Antibody Fv variants against a DUF4242 domain-containing protein

The target was a DUF4242 domain-containing protein from Actinomycetota.

Target sequence (residues cited without a prefix): MPIFMVEREFADELDLDNETVRLIEEYNLEREIKWLTSFLSADKKKTYCLYEADNVEVLRRHAADLGLPADTIIQVDEFVR

Starting Fv (heavy chain H: and light chain L:, each numbered sequentially): VH: QVQLQESGPGLVKPSETLSLTCTVSGFSRPVAAVHWVRQAPGKGLEWLGVILDDGIKEYNTPFTSRLTISVDTSKNQFSLKLSSVTAADTAVYYCARSYFGYLDHWGQGTLVTVSS VL: EIVLTQSPDFQSVTPKEKVTITCRASQSIRSYFHWYQQKPDQSPKLLIKHASTLFSGIPSRFSGSGSGTDFTLTINSLEAEDAATYYCQQSKNYPWTFGQGTKLEIK

Folding the sequences together gives this model.
């Protein structure tokens, strides 16, 4: 399954509680989206998230369903550590 | 502070097009998703549709032929057009920002009356 | 379309009492479910997100419970300012839907 990096820039500082994170994980699994990892910028306004999903359209639907930005979606592969 | 504010004509004639704008301010960039919700006088809340900042949108089924929602991200403005209005379209119209499935910021609403 | 049915439609209540409002979904929505308060001539205001999580700035006398199809909003020790109409909303599927509302009035 392809890997995508999704870059999201939020209108305000991101502040997620643990219950919301768990619900997003469950949401993703129900849609056959595997959430691999996410990085948060120092100002807490931008995320860089890695997913396994069938295609870009699945990830755009995911963003729409959750009311999230999906500014850039790039297909990527594992390279080196 | 973060604000959403609806604006547009308060009176619209039957069969014409209702046109509203939602202006979003107080954020460092455009919000990702804005919903339109209306409330007829004395009635409950009715979800009309949503648009994302990239133009992806969903409409409530009864409105698919009459409703157009659009966004101008350079102005942080969201627009609603509802064609062929009748008295049944008289309502307070709200725009609201979604975040993880819930609507956490609402505009103050604008009353639109459809009358001759 | 997922239908949300609230109960009761209307309730007249005494201050300091415990109030419960229910919302039933026509199919499972897990916890993609939220409660709003609307006072006369005001916009709706988010109270509870994801069935049970209190939104920032909301008094602790409000609480939510449930998952799946049956949800409850509880007001422990009602205050006069809690007189309002309460709406449930689901975000599991488009179109998003609201319950028909529950109006609380003070005796």
């Amino acid at each position: 399954m392809p890997i995508f990096m999704v870059e999201r820039e939020f209108a305000d500082e991101l502040d997620l509680d643990n219950e919301t994170v768990r619900l997003i994980e469950e949401y993703n699994l129900e849609r056959e989206i595997k959430w691999l990892t996410s990085f948060l910028s120092a100002d807490k306004k931008k995320t860089y998230c890695l997913y396994e999903a069938d295609n870009v359209e699945v990830l755009r639907r995911h963003a729409a369903d959750l009311g999230l930005p999906a500014d850039t979606i790039i297909q990527v592969d594992e390279f080196v550590r | 502070q973060v604000q959403l504010q609806e604006s547009g004509p308060g009176l619209v004639k039957p069969s014409e097009t209702l046109s509203l704008t939602c202006t979003v301010s107080g954020f460092s960039r455009p919000v990702a998703a804005v919903h339109w919700v209306r409330q007829a006088p004395g009635k409950g809340l009715e979800w009309l549709g949503v648009i994302l900042d990239d133009g992806i949108k969903e409409y409530n089924t009864p409105f698919t032929s009459r409703l157009t929602i659009s966004v101008d991200t350079s102005k942080n403005q969201f627009s609603l057009k509802l064609s062929s209005v009748t008295a049944a379209d008289t309502a307070v119209y709200y725009c609201a920002r979604s975040y993880f499935g819930y609507l956490d910021h609402w505009g103050q609403g604008t009353l639109v009356t459809v009358s001759s | 379309e997922i239908v949300l049915t609230q109960s009761p439609d209307f309730q007249s209540v005494t201050p300091k009492e415990k109030v419960t409002i229910t919302c039933r979904a026509s199919q499972s929505i897990r916890s993609y479910f939220h409660w709003y308060q609307q006072k006369p001539d005001q916009s709706p205001k988010l109270l509870i997100k994801h069935a049970s999580t209190l939104f920032s700035g909301i008094p602790s006398r409000f609480s939510g419970s449930g998952s799946g199809t049956d949800f409850t909003l509880t007001i422990n020790s009602l205050e006069a300012e809690d007189a309002a109409t309460y709406y449930c909303q689901q975000s599991k599927n488009y179109p998003w839907t609201f319950g028909q509302g529950t109006k609380l009035e003070i005796k």

All structures and binding outcomes here were predicted by computer, and none was measured.

Round 1 tried H:R29K/H:F100D, and the short version was likely far worse binding. H:Arg29 had formed salt bridges with target Glu9 and Asp71, while H:Phe100 in CDR-H3 had sat against Leu14, Leu16, Thr20, Ile24 and Leu68, its backbone hydrogen-bonded to Leu66. The variant could not be placed reliably on the target. Burying a carboxylate in that largely nonpolar patch was probably costly, although the round did not separate the substitutions. Neither was kept.

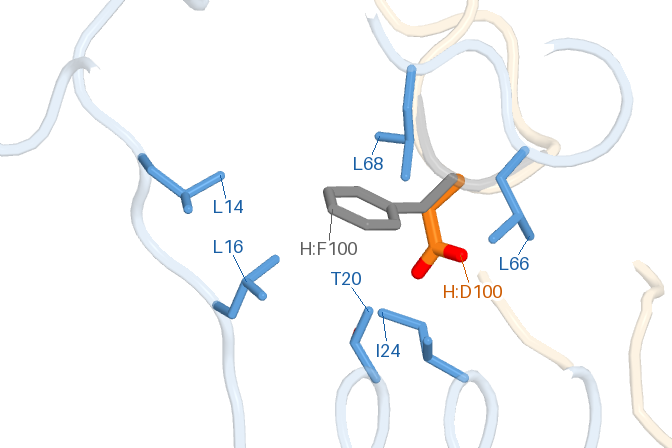
H:F100D is laid onto the earlier design's pose, with the old side chain gray, the new one orange, and target Leu14, Leu16, Thr20, Ile24, Leu66 and Leu68 blue. These views use one predicted model apiece and draw its polar contacts as dashes; the discussion ignores those that don't recur across predictions.

In round 2, L:R30S was flagged for higher predicted affinity than the starting design. The CDR-L1 arginine had made salt bridges to Glu26 and Glu30 on a target helix, whereas serine offered a hydrogen bond to Glu26. Exposed salt bridges often repay little of their cost in lost hydration and flexibility, but the contacts alone did not explain the gain. This became the best design so far.

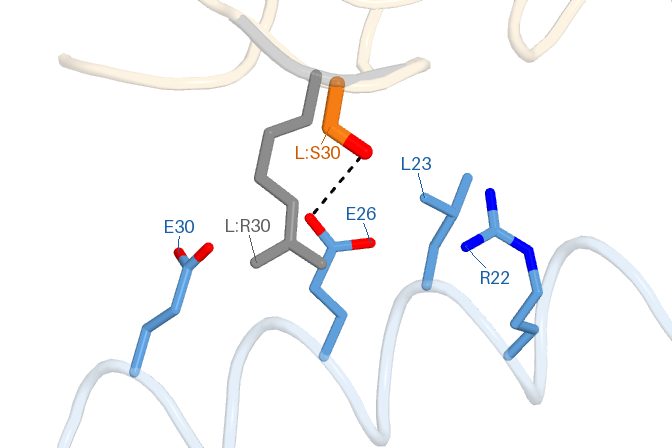
L:R30S is shown beside target Arg22, Leu23, Glu26 and Glu30.

In round 3, the H:S28E/H:D53L change increased the binder's predicted affinity. H:Ser28 in CDR-H1 had only grazed Ala11, and glutamate reached Lys45 to form a salt bridge. In CDR-H2, H:Asp53 had lain near the like-charged Asp71; leucine removed that pairing without finding a lasting contact of its own. H:Ala33 lost its contact with Gly67. Either added attraction or relieved repulsion could have been responsible, and both substitutions were carried forward.

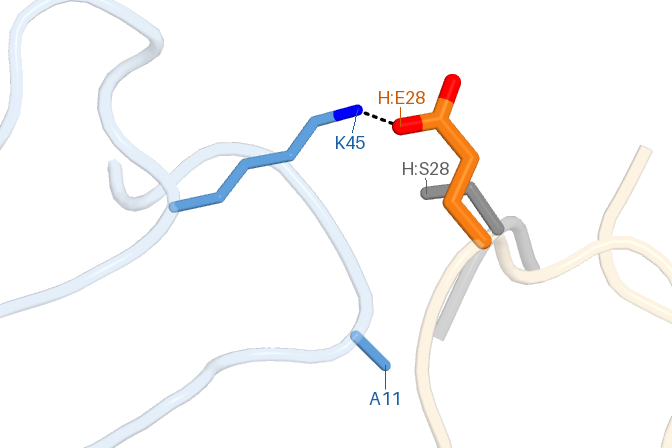
H:S28E is shown with target Ala11 and Lys45.

Carrying H:F100K in round 4, the Fv was predicted to bind far more weakly than the best design so far. Phenylalanine had occupied the patch around Leu14, Leu16 and Ile24, and with lysine no dependable binding pose emerged. Together with round 1, this suggested that the patch needed a nonpolar partner and tolerated neither charge. H:Phe100 stayed.

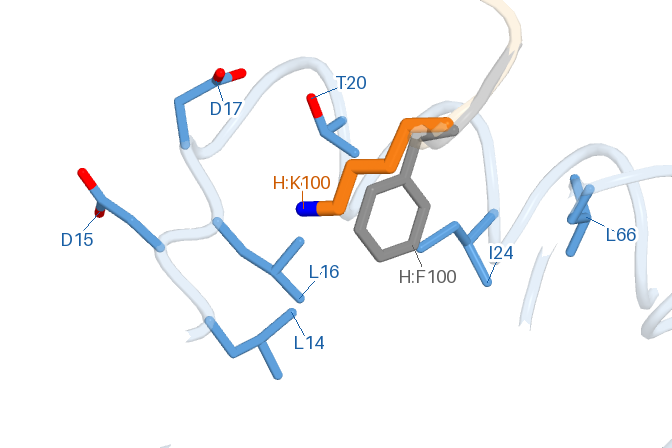
H:F100K is laid onto the earlier design's pose, near target Leu14, Leu16, Thr20, Ile24 and Leu66.

For H:L52S in round 5, the verdict was likely better binding. Both side chains at this CDR-H2 position rested against Ala64, so the differences lay elsewhere. H:Ile56 gained contact with Arg61 and L:Tyr32 with Glu26, while L:Tyr94 exchanged a hydrogen bond to the Ala64 backbone for one to Asp65. The smaller residue may have let the Fv settle more comfortably against the target helices. Serine was kept.

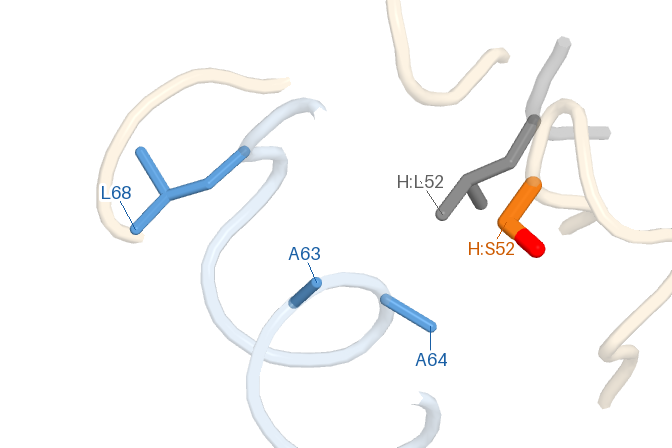
H:L52S is shown next to target Ala63, Ala64 and Leu68.

Round 6 tested H:V31L, and predicted affinity came back about level. Valine in CDR-H1 had only brushed Ala11, and the longer leucine did no more, so its extra nonpolar surface apparently went unused. The salt bridge from H:Asp54 to Arg60 also disappeared, without an evident penalty. The substitution was not adopted.

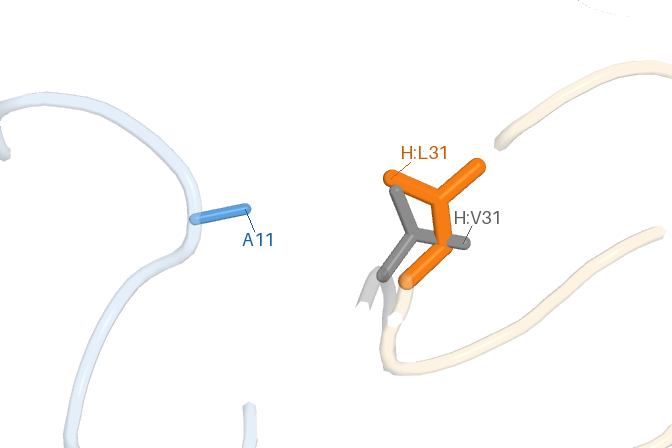
H:V31L is shown with target Ala11.

The H:D54Y change in round 7 decreased the modelled affinity. Aspartate in CDR-H2 had lain against Arg60 and paired with its charge. Tyrosine instead touched Pro69 and Ala70 and hydrogen-bonded to the Ala70 backbone, while H:Ile56 also lost contact with Arg60. Since the salt bridge had vanished harmlessly in round 6, the cost may have come from the wider loss of packing around Arg60 or from accommodating the ring. Aspartate was retained.

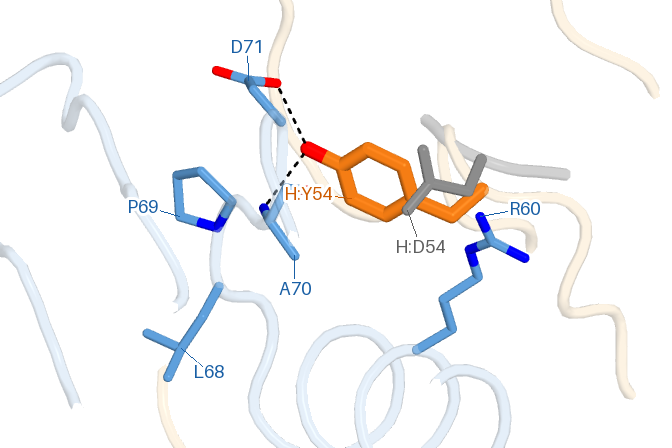
H:D54Y is shown among target Arg60, Pro69, Ala70 and Asp71.

With H:P30M in round 8, the Fv was expected to bind much like the best design so far. Proline in CDR-H1 had scarcely reached Ala11, whereas methionine lay against Phe10 and Ala11. H:Tyr99 picked up Leu68, and L:Ser31 hydrogen-bonded to Glu19. However, H:Phe27 left Asp12, H:Glu28 lost its bridge to Lys45, and H:Arg29 no longer packed against Glu9. The gains and losses plausibly cancelled, and proline stayed.

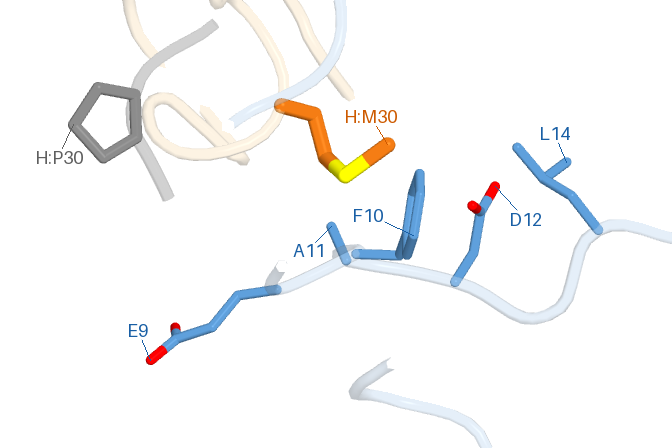
H:P30M is shown near target Glu9, Phe10, Ala11 and Asp12, with the old binder laid onto the new pose.

Round 9 combined H:S98F/L:K49F, and the result, in short, was no clear change in predicted binding. H:Ser98 in CDR-H3 had hardly met Gly67, while phenylalanine covered Asp65, Leu66 and Gly67. The framework residue L:Lys49 gave up its salt bridge to Asp17 for simple packing. Elsewhere, H:Phe100 gained contact with Phe10 and a backbone hydrogen bond to Gly67, H:Ala32 shifted from Pro69 to Gly67, and CDR-H1 lost its links to Asp12 and Lys45. A benefit at one site could have masked a cost at the other. Neither substitution went forward.

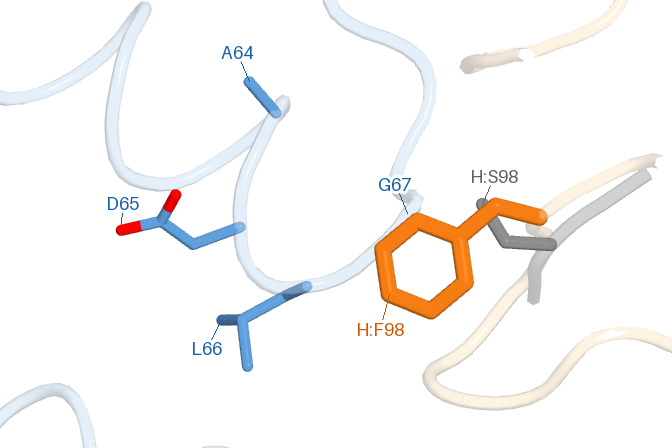
H:S98F is shown against target Ala64, Asp65, Leu66 and Gly67.

In round 10, H:F27I registered as essentially flat in computed affinity. The CDR-H1 phenylalanine had touched Ala11 and Asp12; isoleucine kept only Ala11, and the bridge from H:Glu28 to Lys45 was lost. Neither the ring nor that bridge therefore appeared essential. The best design so far was unchanged.

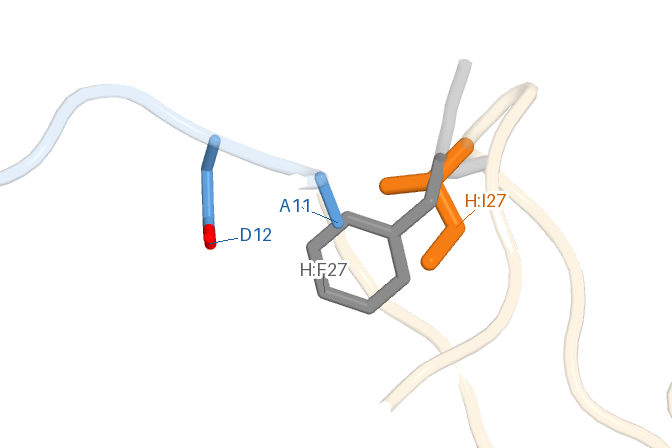
H:F27I is shown beside target Ala11 and Asp12.

In round 11, the L:S31F change did not appreciably alter predicted affinity. Serine in CDR-L1 had contacted Leu23, and phenylalanine spread across Glu19, Arg22 and Leu23 on the same helix. Meanwhile, hydrogen bonds from L:Tyr32 to the Leu23 backbone and from L:His50 to Thr20 were lost. The broader packing seemed to come at the expense of neighboring polar contacts, and serine remained.

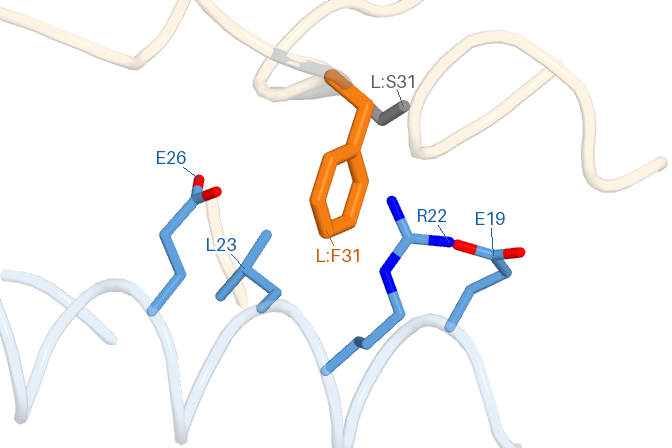
L:S31F is shown with target Glu19, Arg22, Leu23 and Glu26.

Carrying H:R29E/H:R97Q in round 12, the Fv was predicted to be a weaker binder than the best design so far. H:Arg29 had lain along Glu9, Phe10 and Ala11 and paired with Glu9, whereas glutamate put a negative charge near Asp71. In CDR-H3, H:Arg97 had bridged to Asp12, and glutamine found no stable partner. New packing at Leu66 and Gly67 accompanied further losses at Phe10, Asp12 and Lys45. Removing positive charge opposite an acidic surface was a plausible cause, though neither substitution could be singled out. Both were dropped.

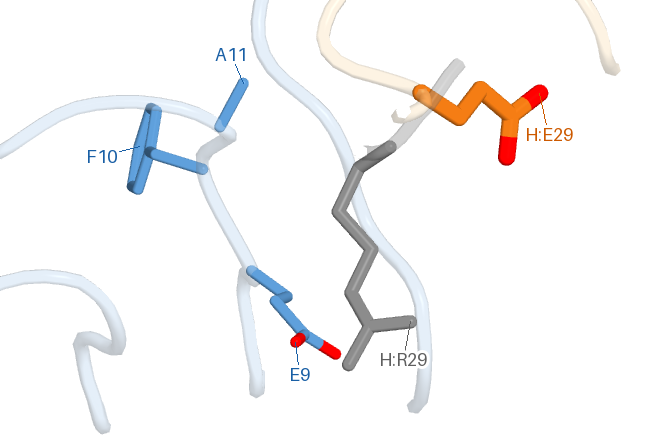
H:R29E is shown alongside target Glu9, Phe10 and Ala11.

The summary for H:F27Y in round 13 was likely no change in binding. Like isoleucine before it, tyrosine held on to Ala11 but not Asp12, and H:Glu28 again parted from Lys45. The position seemed tolerant of different bulky side chains, with no apparent use for the added hydroxyl. Phenylalanine was left in place.

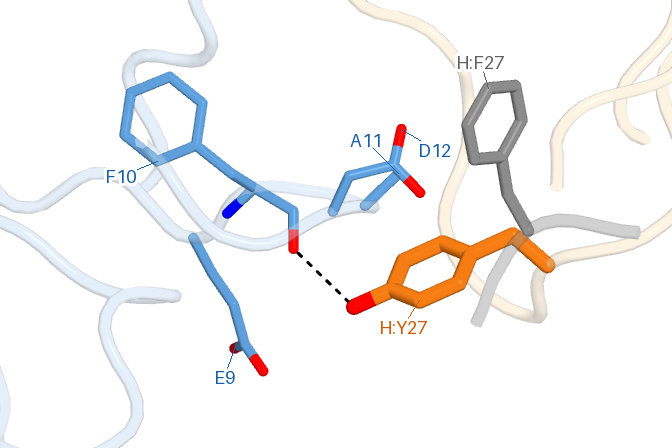
H:F27Y is shown near target Glu9, Phe10, Ala11 and Asp12.

Round 14 tested L:T53S, and modelled affinity read about the same. Threonine and serine in CDR-L2 both only skimmed Asp17 and Glu19, so the missing methyl group had probably contributed little. Threonine was kept.

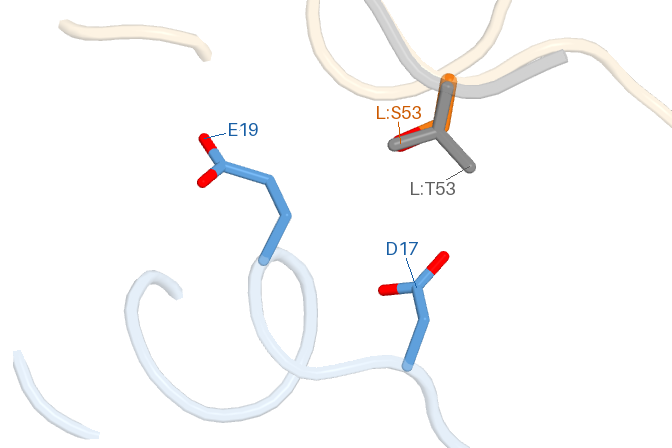
L:T53S is shown with target Asp17 and Glu19.

In round 15, the H:S98L change increased predicted affinity over the best design so far. Where serine had only grazed Gly67, leucine packed against Leu66 and Gly67. H:Gly101 gained a backbone hydrogen bond with Leu66, H:Phe100 reached Phe10, and H:Ala32 moved from Pro69 to Gly67, although H:Phe27 let go of Ala11 and Asp12. A larger nonpolar residue probably seated CDR-H3 more snugly. Phenylalanine had made similar contacts in round 9, where its greater bulk or the accompanying L:K49F may have offset the benefit. Leucine was adopted.

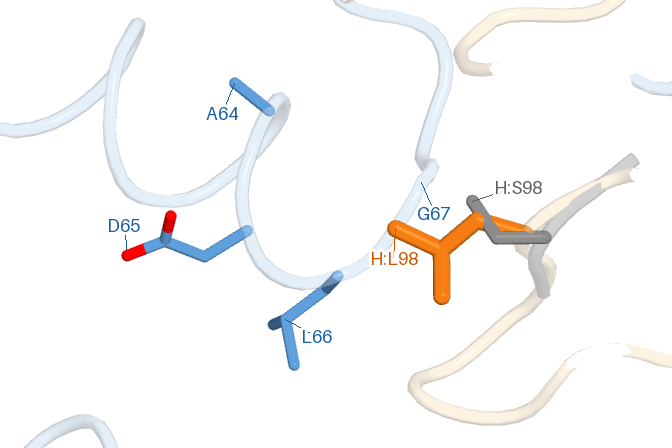
H:S98L is shown against target Ala64, Asp65, Leu66 and Gly67.

The best design overall carried H:S28E/H:L52S/H:D53L/H:S98L/L:R30S. It was predicted to bind far better than the starting design, and its interface was modelled with confidence.

Final sequence: VH: QVQLQESGPGLVKPSETLSLTCTVSGFERPVAAVHWVRQAPGKGLEWLGVISLDGIKEYNTPFTSRLTISVDTSKNQFSLKLSSVTAADTAVYYCARLYFGYLDHWGQGTLVTVSS VL: EIVLTQSPDFQSVTPKEKVTITCRASQSISSYFHWYQQKPDQSPKLLIKHASTLFSGIPSRFSGSGSGTDFTLTINSLEAEDAATYYCQQSKNYPWTFGQGTKLEIK

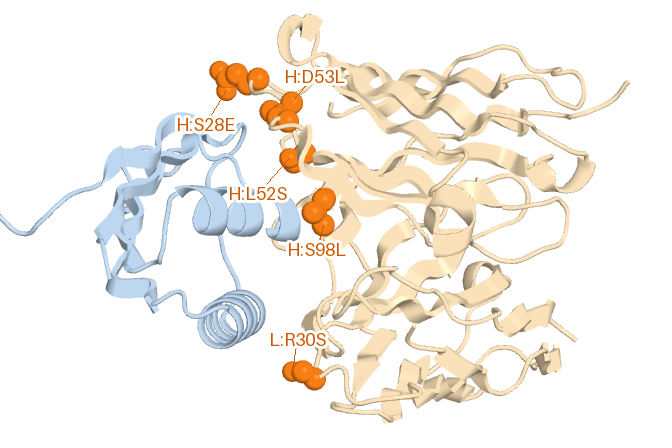
The whole final complex is shown with the target pale blue, the binder pale orange, and the side chains that differ from the start as orange spheres.

For this target, the predictions favored a nonpolar CDR-H3 anchor: phenylalanine at H:100 against the patch around Leu14, Leu16, Ile24 and Leu68, leucine at H:98 over Leu66 and Gly67, and backbone hydrogen bonds to Leu66. Around it they favored matched charges, keeping H:Arg29 and H:Arg97 (judged together) near the acidic Glu9, Asp12 and Asp71, and H:Asp54 opposite Arg60. Small polar serines were preferred at H:52 and L:30, and H:Glu28 with an uncharged H:Leu53 was favored as a pair. H:Glu58, L:Tyr32, L:His50 and L:Tyr94 also supported the modelled interface but were never varied.

The predictions argued most strongly against a charge at H:100, and also against tyrosine at H:54 or replacing both heavy-chain arginines with acidic and neutral residues. Extra bulk at H:30, H:31 or L:31 brought no expected advantage, and where it added contacts, existing ones were lost.